# Editing a minibinder against a GAF domain-containing protein

The target is a GAF domain-containing protein from a Chloroflexota bacterium.

Target sequence, possibly a single domain: MERNYHDYYQALYRVAQTVNSSLDLREVLSELTRSVTEATGFKACSLRLLAPDRNRLLPAAVHGLSSAYVDKGPVLLENSPIDRLIIAGEVVQITDAASDPRWQYPEETETEGICSVLSVPLRAKARIIGVLRTYTATPHLFDQEETQLLLALANLGALAIENARCYEETRSDYHRTLDALMGFPVAAGAM

Starting minibinder, 65 residues: MTDEEFLEEFKKLFDEALDRSKGGLNASEARVVGTIAYYAFFPDASDETGREIYRYIERRAAELS

Structure prediction before any mutation:
């Protein structure tokens, strides 16, 4: 109890600081997944974005998972009943992912040492744009505080994406804002 | 802005960003960057236009091998 509240507040504060101070959005999302893992002590965390085709979930940030697991194969909504629920706005936890028939890659999950997962939606405005997922190495029942932490951090991740647009005053400045998203310097001196 | 105009503006933006980043992004990263740009700048695009946008992202990402 004592550990969870202090560590959770520090994670939220650190991610919010990074969102406000960084023009490199990929770096912000990477810090988010690291902060979840560090604050909870869980094995790993991933953030996936729903591609514009509304079917493919792209690994935008990952911490604590091997490249072999991350590259195991496409994560598609058409093949993932669990991810369809998350994109519809539900929070889903699974005590043993490798044994759950709804889970897409059970052999790769077992090989990676993943046991339980908690998945929450990334909500931007009224639209869900992705999934934040945390992974344990041993059986775990996720409680309300752990769920609220992931939801709060998922909301900060969605806000970071929205803030990229807010740095642009007009629609004609797309290029400057996209450059900021990709980590290019913004041409502030010319303004 | 019409859906056709959204698509043309996205293509220009993404092409220019990829050209500036040559050697800096692999295909997986390009897909992510394109998807972030979609949500940041084109949230009002229809689902059909989003599918067209992703077809373009995927074609350009595949060229990065």
């Amino acid at each position: 109890m004592e550990r969870n509240y202090h560590d959770y507040y520090q994670a939220l504060y650190r991610v919010a600081q990074t969102v406000n101070s960084s023009l490199d959005l990929r770096e912000v999302l990477s810090e988010l997944t690291r902060s979840v893992t560090e604050a909870t002590g869980f094995k790993a965390c991933s953030l996936r974005l729903l591609a514009p085709d509304r079917n493919r979930l792209l690994p935008a940030a990952v911490h604590g998972l091997s490249s072999a697991y991350v590259d195991k194969g496409p994560v598609l909504l058409e093949n993932s009943p669990i991810d369809r629920l998350i994109i519809a706005g539900e929070v889903v936890q699974i005590t043993d992912a490798a044994s759950d028939p709804r889970w897409q890659y059970p052999e790769e999950t077992e090989t990676e040492g993943i046991c339980s997962v908690l998945s929450v939606p990334l909500r931007a405005k009224a639209r869900i744009i992705g999934v934040l997922r945390t992974y344990t190495a041993t059986p775990h029942l996720f409680d309300q505080e752990e769920t609220q932490l992931l939801l709060a951090l998922a909301n900060l991740g969605a806000l970071a994406i929205e803030n990229a647009r807010c740095y642009e005053e007009t629609r004609s400045d797309y290029h400057r804002t996209l450059d900021a998203l990709m980590g290019f310097p913004v041409a502030a001196g010319a303004m | 802005m019409t859906d056709e105009e959204f698509l043309e503006e996205f293509k220009k933006l993404f092409d220019e960003a990829l050209d500036r980043s040559k050697g800096g992004l692999n295909a997986s990263e390009a897909r992510v960057v394109g998807t972030i740009a979609y949500y940041a700048f084109f949230p009002d695009a229809s689902d059909e236009t989003g599918r067209e946008i992703y077809r373009y992202i995927e074609r350009r990402a595949a060229e990065l091998s």

The target's site combines helix residues such as Leu25, Ile161 and Arg165, strand residues such as Leu49 and Arg127, and a loop around Pro52. Structures and outcomes here are all computed, with nothing measured. Each step edits the current lead, the best binder so far.

## Step 1

Problem: Binder Leu13 rests on target Tyr174 and Leu178, and binder Ile36 on target Leu49 and Leu181. Is predicted binding lower or higher after Leu13Phe/Ile36Leu?

Solution: Neither; it is essentially the same, so the starting design stays. Phe13 has no lasting partner, while Leu36 meets target Leu25, Leu49 and Ile161. Losses and gains may cancel.

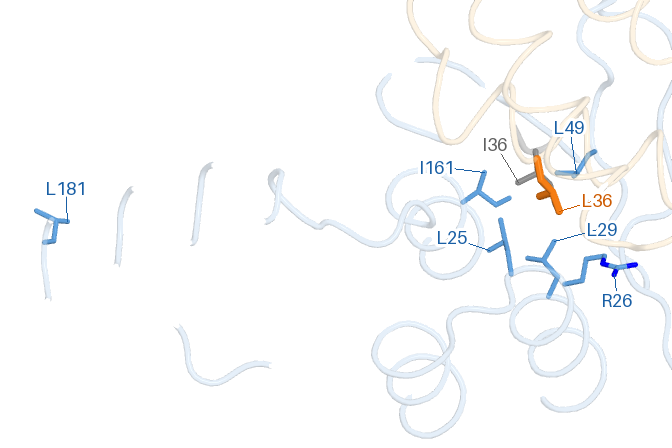
Ile36Leu near target Leu25, Leu49 and Ile161, with the old side chain gray, the new orange and target residues blue. Here and below, any dashes link polar atoms that lie close in one sampled model; a bond that most other predictions lack is treated as absent in the text.

## Step 2

Problem: Binder Arg20 pairs with target Asp179 and touches its Phe184, Tyr38 lies against target Pro52, and Ala40 grazes target Ile161 and Arg165. How does Arg20Glu/Tyr38Phe/Ala40Val look for binding?

Solution: Unremarkable, with predicted binding about unchanged; the edits are dropped. Glu20 loses contact, Phe38 keeps Pro52, Val40 meets target Ala164 and Arg165, and binder Pro43 also reaches Arg165. Added packing may offset the lost salt bridge.

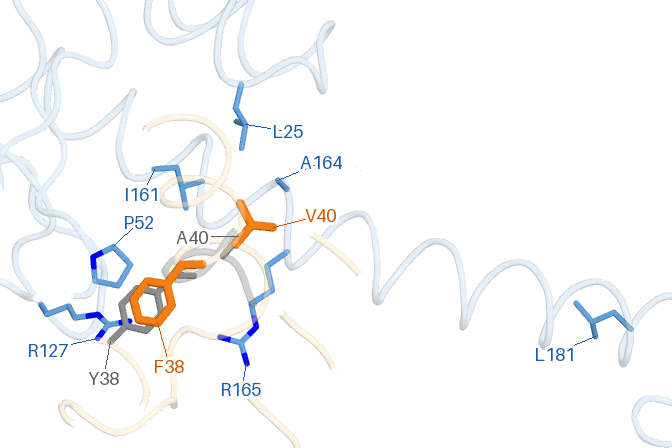
Tyr38Phe/Ala40Val near target Pro52, Ala164 and Arg165.

## Step 3

Problem: Binder Arg20 contacts target Asp179 and Phe184, and binder Thr35 target Leu49 and Pro52. True or false: Arg20Met/Thr35Met weakens predicted binding.

Solution: True, by a wide margin, and the pair is discarded. The binder cannot be placed reliably. Since step 2 tolerates losing Arg20, crowding by the longer Met35 is the likelier cause.

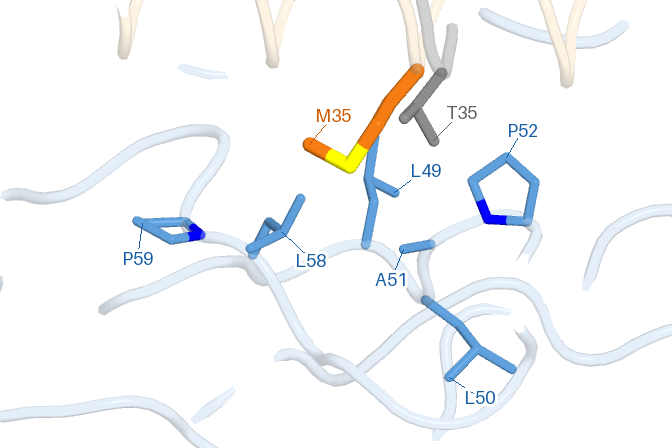
Thr35Met near target Leu49, Pro52 and Leu58.

## Step 4

Problem: Binder Phe6, in helix 1, and Ala27, in helix 2, have no consistent target partners. Is predicted binding lower or higher after Phe6Arg/Ala27Ser?

Solution: Higher, and both edits enter the current lead. Neither new residue steadily touches the target, so contacts do not explain the gain.

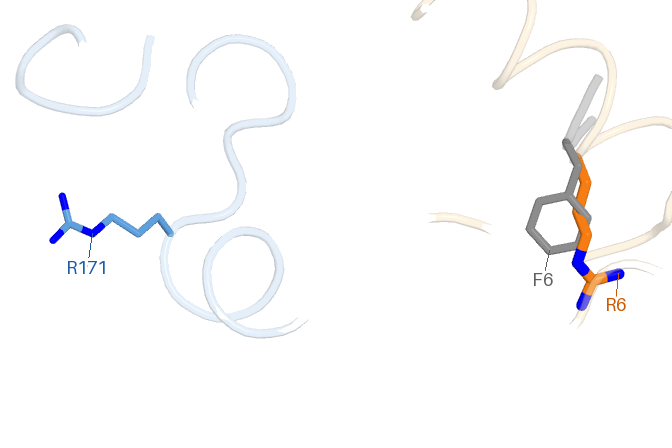
Phe6Arg shown with target Arg171.

## Step 5

Problem: Binder Tyr38 touches target Pro52, while Tyr54, in binder helix 3, covers target Ala51, Pro52, Asp53 and Arg56. How does Tyr38Phe/Tyr54Trp look?

Solution: Promising: modelled binding improves, and both are kept. Phe38 stays on Pro52. Trp54 retains the tyrosine's partners, reaches target Leu58 and hydrogen-bonds to target Asp53. Its larger ring plausibly fits this loop better, though neither edit is tested alone.

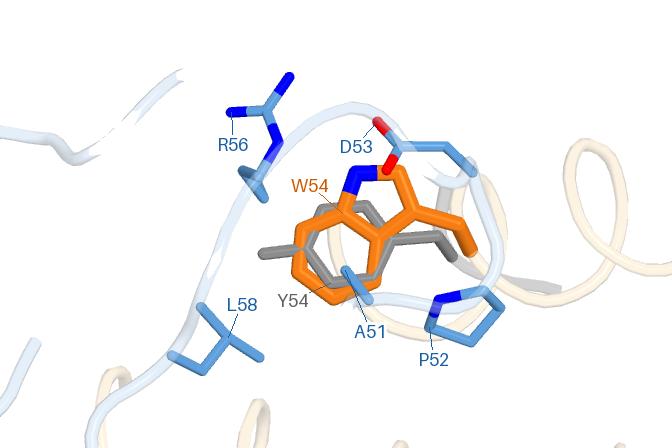
Tyr54Trp near target Pro52, Asp53 and Leu58.

## Step 6

Problem: Binder Ala17 sits on target Leu178, and binder Ala40 brushes target Ile161, Ala164 and Arg165. True or false: with Ala17Tyr/Ala40Phe, predicted binding falls below the current lead's.

Solution: True, far below, so neither is kept. Tyr17 meets target Leu181 and Met182, hydrogen-bonding to the former's backbone. Phe40 meets target Leu25 and Thr177, while binder Phe41 loses target Arg165. Two rings replacing methyl groups probably disturb the fit.

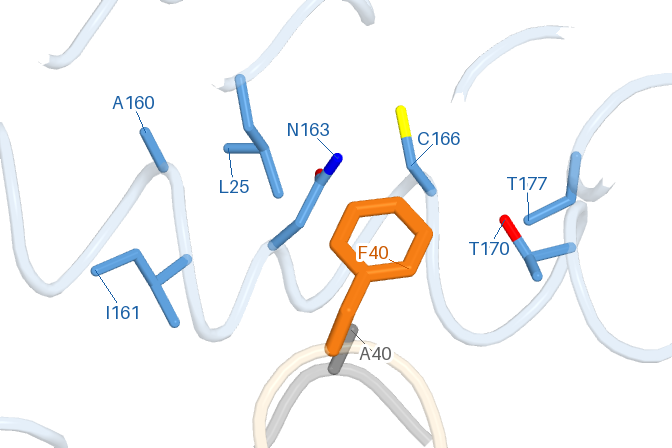
Ala40Phe near target Leu25, Ile161 and Thr177.

## Step 7

Problem: Binder Thr35 contacts target Leu49 and Pro52, and binder Phe41 target Arg165, Tyr174 and Thr177. Is predicted binding lower or higher after Thr35Phe/Phe41Trp?

Solution: Much lower, and the edits are dropped. No dependable bound arrangement emerges. As in step 3, position 35 may lack room for bulk, although Trp41 could contribute.

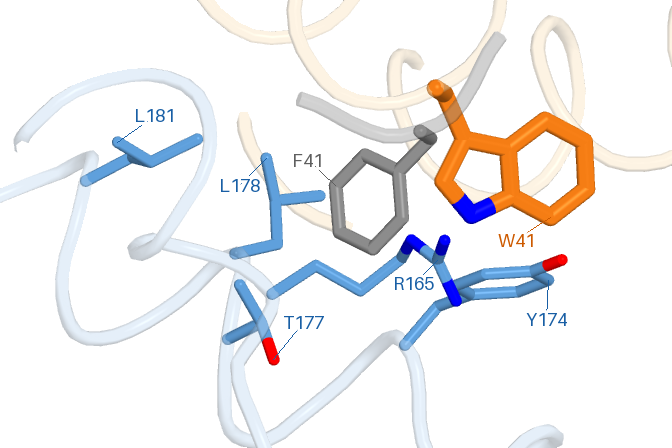
Phe41Trp, overlaid on the earlier design's pose, near target Arg165, Tyr174 and Thr177.

## Step 8

Problem: Glu9 and Phe14, in binder helix 1, make no lasting target contact. How does Glu9Ala/Phe14Met look?

Solution: Unremarkable: computed binding holds level, and the current lead stays. Binder Ile57 picks up target Pro52, but both edited positions remain unengaged, which may explain the indifference.

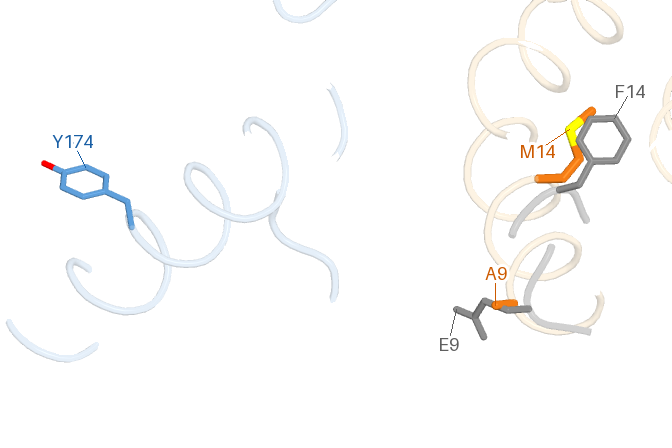
Glu9Ala/Phe14Met shown with target Tyr174.

## Step 9

Problem: In binder helix 2, Ser28 lacks a steady partner, Ile36 touches target Leu25, Leu49 and Leu181, and Ala40 skims target Ile161, Ala164 and Arg165. True or false: Ser28Asp/Ile36Leu/Ala40Val weakens predicted binding.

Solution: False; it is about equal, and nothing carries forward. Leu36 trades target Leu181 for Ile161, Val40 presses on target Ala164 and Arg165, and binder Ile57 reaches target Pro52. Repulsion between Asp28 and nearby target Asp71 may offset any benefit.

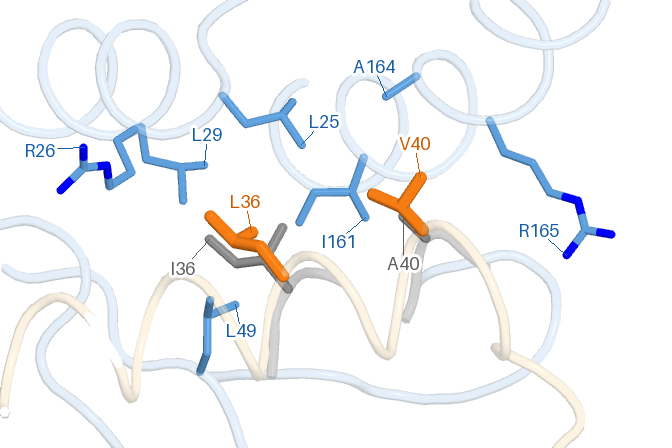
Ile36Leu/Ala40Val near target Leu25, Ile161 and Arg165.

## Step 10

Problem: Binder Phe41 contacts target Arg165, Tyr174 and Thr177. Pro43, in a binder loop, grazes target Ala126 and Arg127, and binder Asp47 forms a salt bridge with Arg127. Is predicted binding lower or higher after Phe41Leu/Pro43Met/Asp47Tyr?

Solution: Lower, so all are dropped. Leu41 keeps only Arg165, and Tyr47 moves to target Arg54. Met43 meets target Ala124 and Arg127, with a backbone hydrogen bond to the latter, apparently too little to repay the lost charge pair and packing.

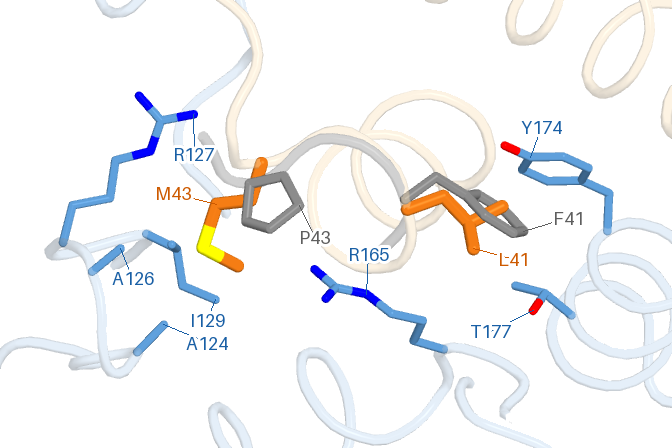
Phe41Leu/Pro43Met near target Ala124, Arg127 and Arg165.

## Step 11

Problem: Binder Leu13 touches target Tyr174 and His175, binder Arg31 brushes target Leu58, and Asp47 pairs with target Arg127. How does Leu13Phe/Arg31Leu/Asp47Glu look?

Solution: Unremarkable, with similar predicted binding; the current lead stands. The binder shifts: Phe13 meets target Glu168, Leu31 rests on Leu58, and Glu47 disengages. Binder Arg20 pairs with Glu168 but nears the like-charged target Arg171. Binder Ala40 gains target Ala164, while binder Ile53 loses target Pro52. These exchanges seem to balance.

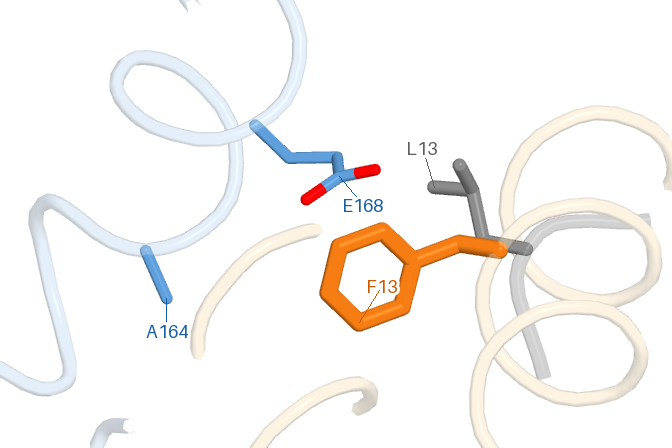
Leu13Phe near target Ala164 and Glu168, with the old binder overlaid on the new pose.

## Step 12

Problem: Binder Asp44 just reaches target Ala126, and binder Glu58 grazes target Arg56. True or false: Asp44Leu/Glu58Asp is expected to bind less well than the current lead.

Solution: True, and it is set aside. Both faint contacts vanish, though that hardly explains the decline.

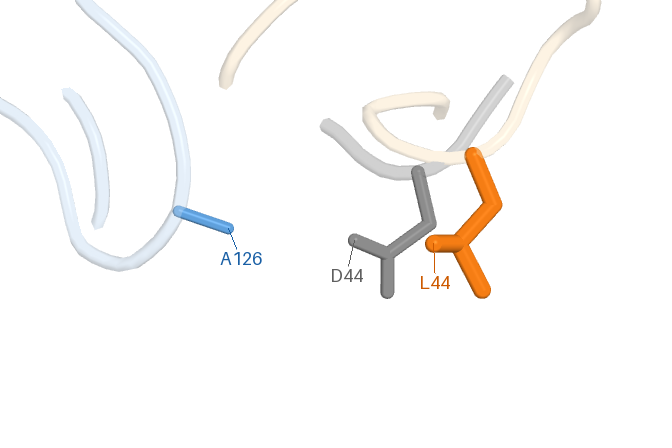
Asp44Leu shown with target Ala126.

## Step 13

Problem: Binder Asp47 pairs with target Arg127, and binder Trp54 spans the target's Pro52 loop and Leu58. Is predicted binding lower or higher after Asp47Glu/Trp54Tyr?

Solution: Lower, so neither is adopted. Glu47 pairs with target Arg54 instead, and Tyr54 loses Leu58 and the hydrogen bond to target Asp53. Together with step 5, this suggests tryptophan matters, without isolating it.

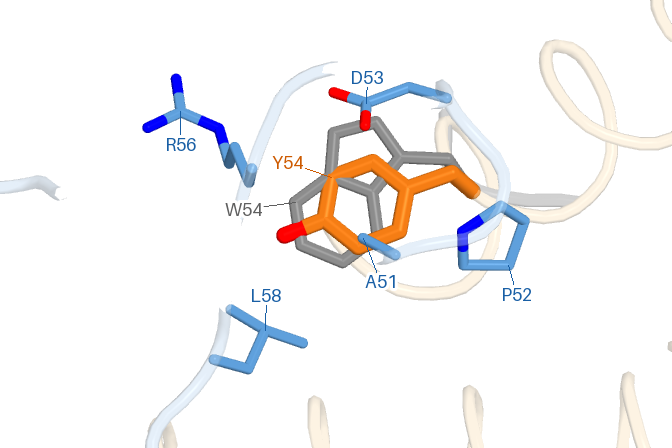
Trp54Tyr near target Pro52, Asp53 and Leu58.

## Step 14

Problem: Binder Leu13 lies against target Tyr174 and His175, while binder Glu29 has no regular partner. How does Leu13Glu/Glu29Asp look?

Solution: Poor; modelled binding deteriorates, and the edits are dropped. Glu13 keeps only Tyr174, and Asp29 skims target Arg26. Binder Phe10 gains target Tyr174, and binder Phe14 and Leu18 gain target Met182, but Asp47 loses target Arg127. Charge at a formerly nonpolar contact may unsettle the interface.

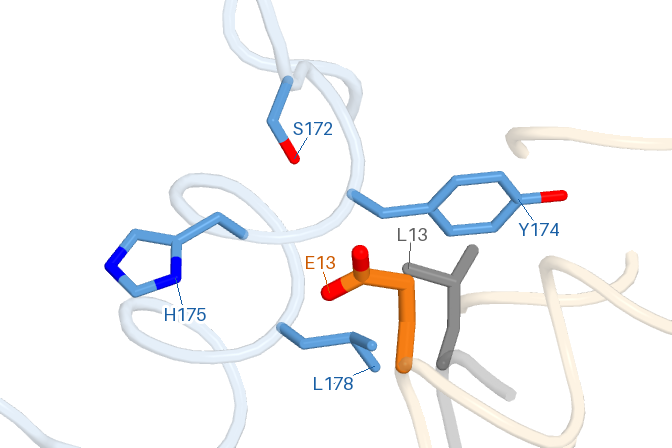
Leu13Glu near target Tyr174 and His175.

## Step 15

Problem: Binder Lys12 has no stable contact, Ile36 touches target Leu25, Leu49 and Leu181, and binder Phe41 touches target Arg165, Tyr174 and Thr177. True or false: Lys12Arg/Ile36Leu/Phe41Tyr weakens predicted binding.

Solution: False; it improves, and all three join the current lead. Arg12 stays unengaged, Leu36 exchanges target Leu181 for Ile161, and Tyr41 keeps only Arg165. Leu36 also appears in two neutral steps, so the other edits or the combination may matter; contacts leave this open.

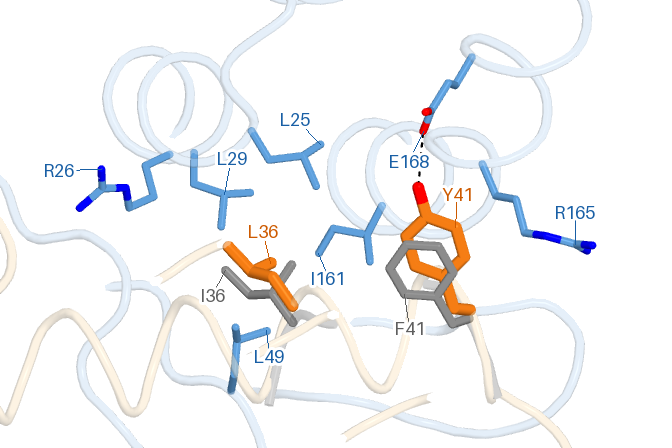
Ile36Leu/Phe41Tyr near target Leu49, Ile161 and Arg165.

## Step 16

Problem: Binder Asp47 pairs with target Arg127, and binder Glu58 lightly touches target Arg56. Is predicted binding lower or higher after Asp47Asn/Glu58Asp?

Solution: Lower, so the current lead stays. Neutral Asn47 merely brushes target Arg54, and the shorter Asp58 loses contact. The missing salt bridge is a plausible cause, but Glu58Asp also features in step 12's decline.

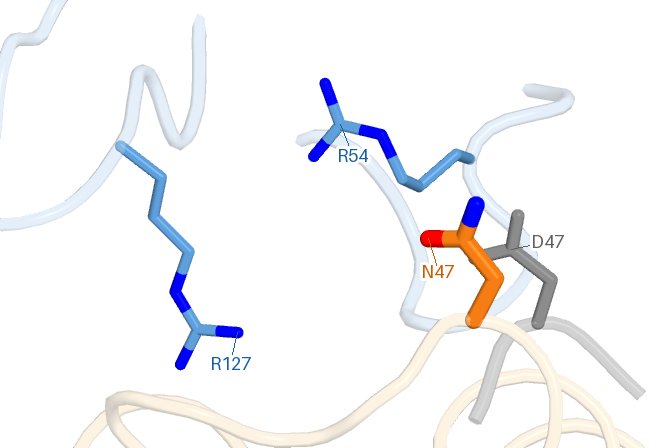
Asp47Asn near target Arg54 and Arg127.

## Step 17

Problem: Binder Val32, Val33 and Tyr41 rest on target Ala60, Arg26 and Arg165, respectively. How does Val32Trp/Val33Glu/Tyr41Trp look?

Solution: Poor; predicted binding weakens, and none is kept. Trp32 touches both Ala60 and Arg26, but Glu33 disengages and Trp41 only grazes Arg165. Added bulk and charge probably spoil helix 2's fit.

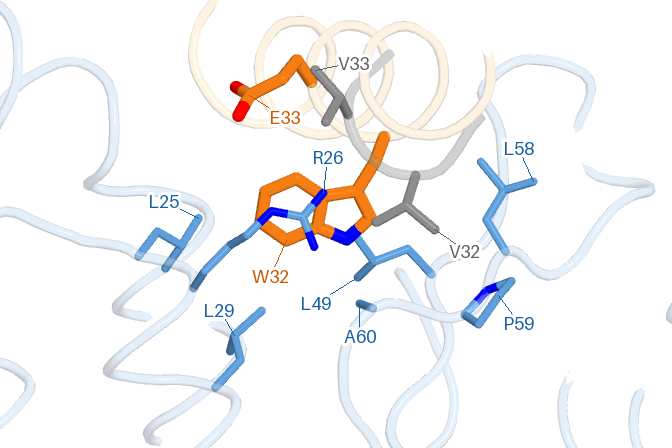
Val32Trp/Val33Glu near target Arg26 and Ala60.

## What does this target want from a binder?

The best design comes from step 15 and carries Phe6Arg/Lys12Arg/Ala27Ser/Ile36Leu/Tyr38Phe/Phe41Tyr/Tyr54Trp. It is predicted to bind far better than the start, with a confidently modelled interface.

Final sequence: MTDEERLEEFKRLFDEALDRSKGGLNSSEARVVGTLAFYAYFPDASDETGREIWRYIERRAAELS

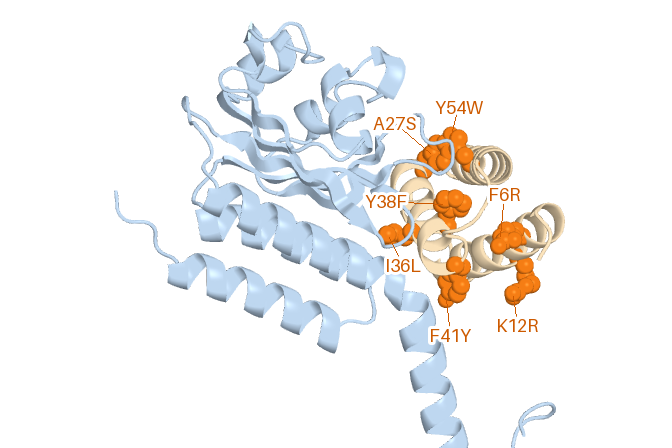
The final complex, with the target pale blue, the binder pale orange and changed side chains as orange spheres.

The predictions favor modest, largely nonpolar side chains along binder helix 2: Val32 on target Ala60, Val33 on target Arg26, Thr35 on target Leu49 and Pro52, and Leu36 among target Leu25, Leu49 and Ile161. The binder's aromatic residues extend this face, with Phe38 on target Pro52, Tyr39 hydrogen-bonding to the backbone of target Leu50, and Tyr41 on target Arg165.

In binder helix 3, they favor tryptophan at 54 across the target's Pro52 loop, supported by binder Arg51 and Ile53, and aspartate at 47 facing target Arg127.

They disfavor designs with bulky residues at binder position 35, rings at both 17 and 40, tryptophan at 41, glutamate at 13 or 33, or aspartate at 58. Each preference is inferred from edits made in combination.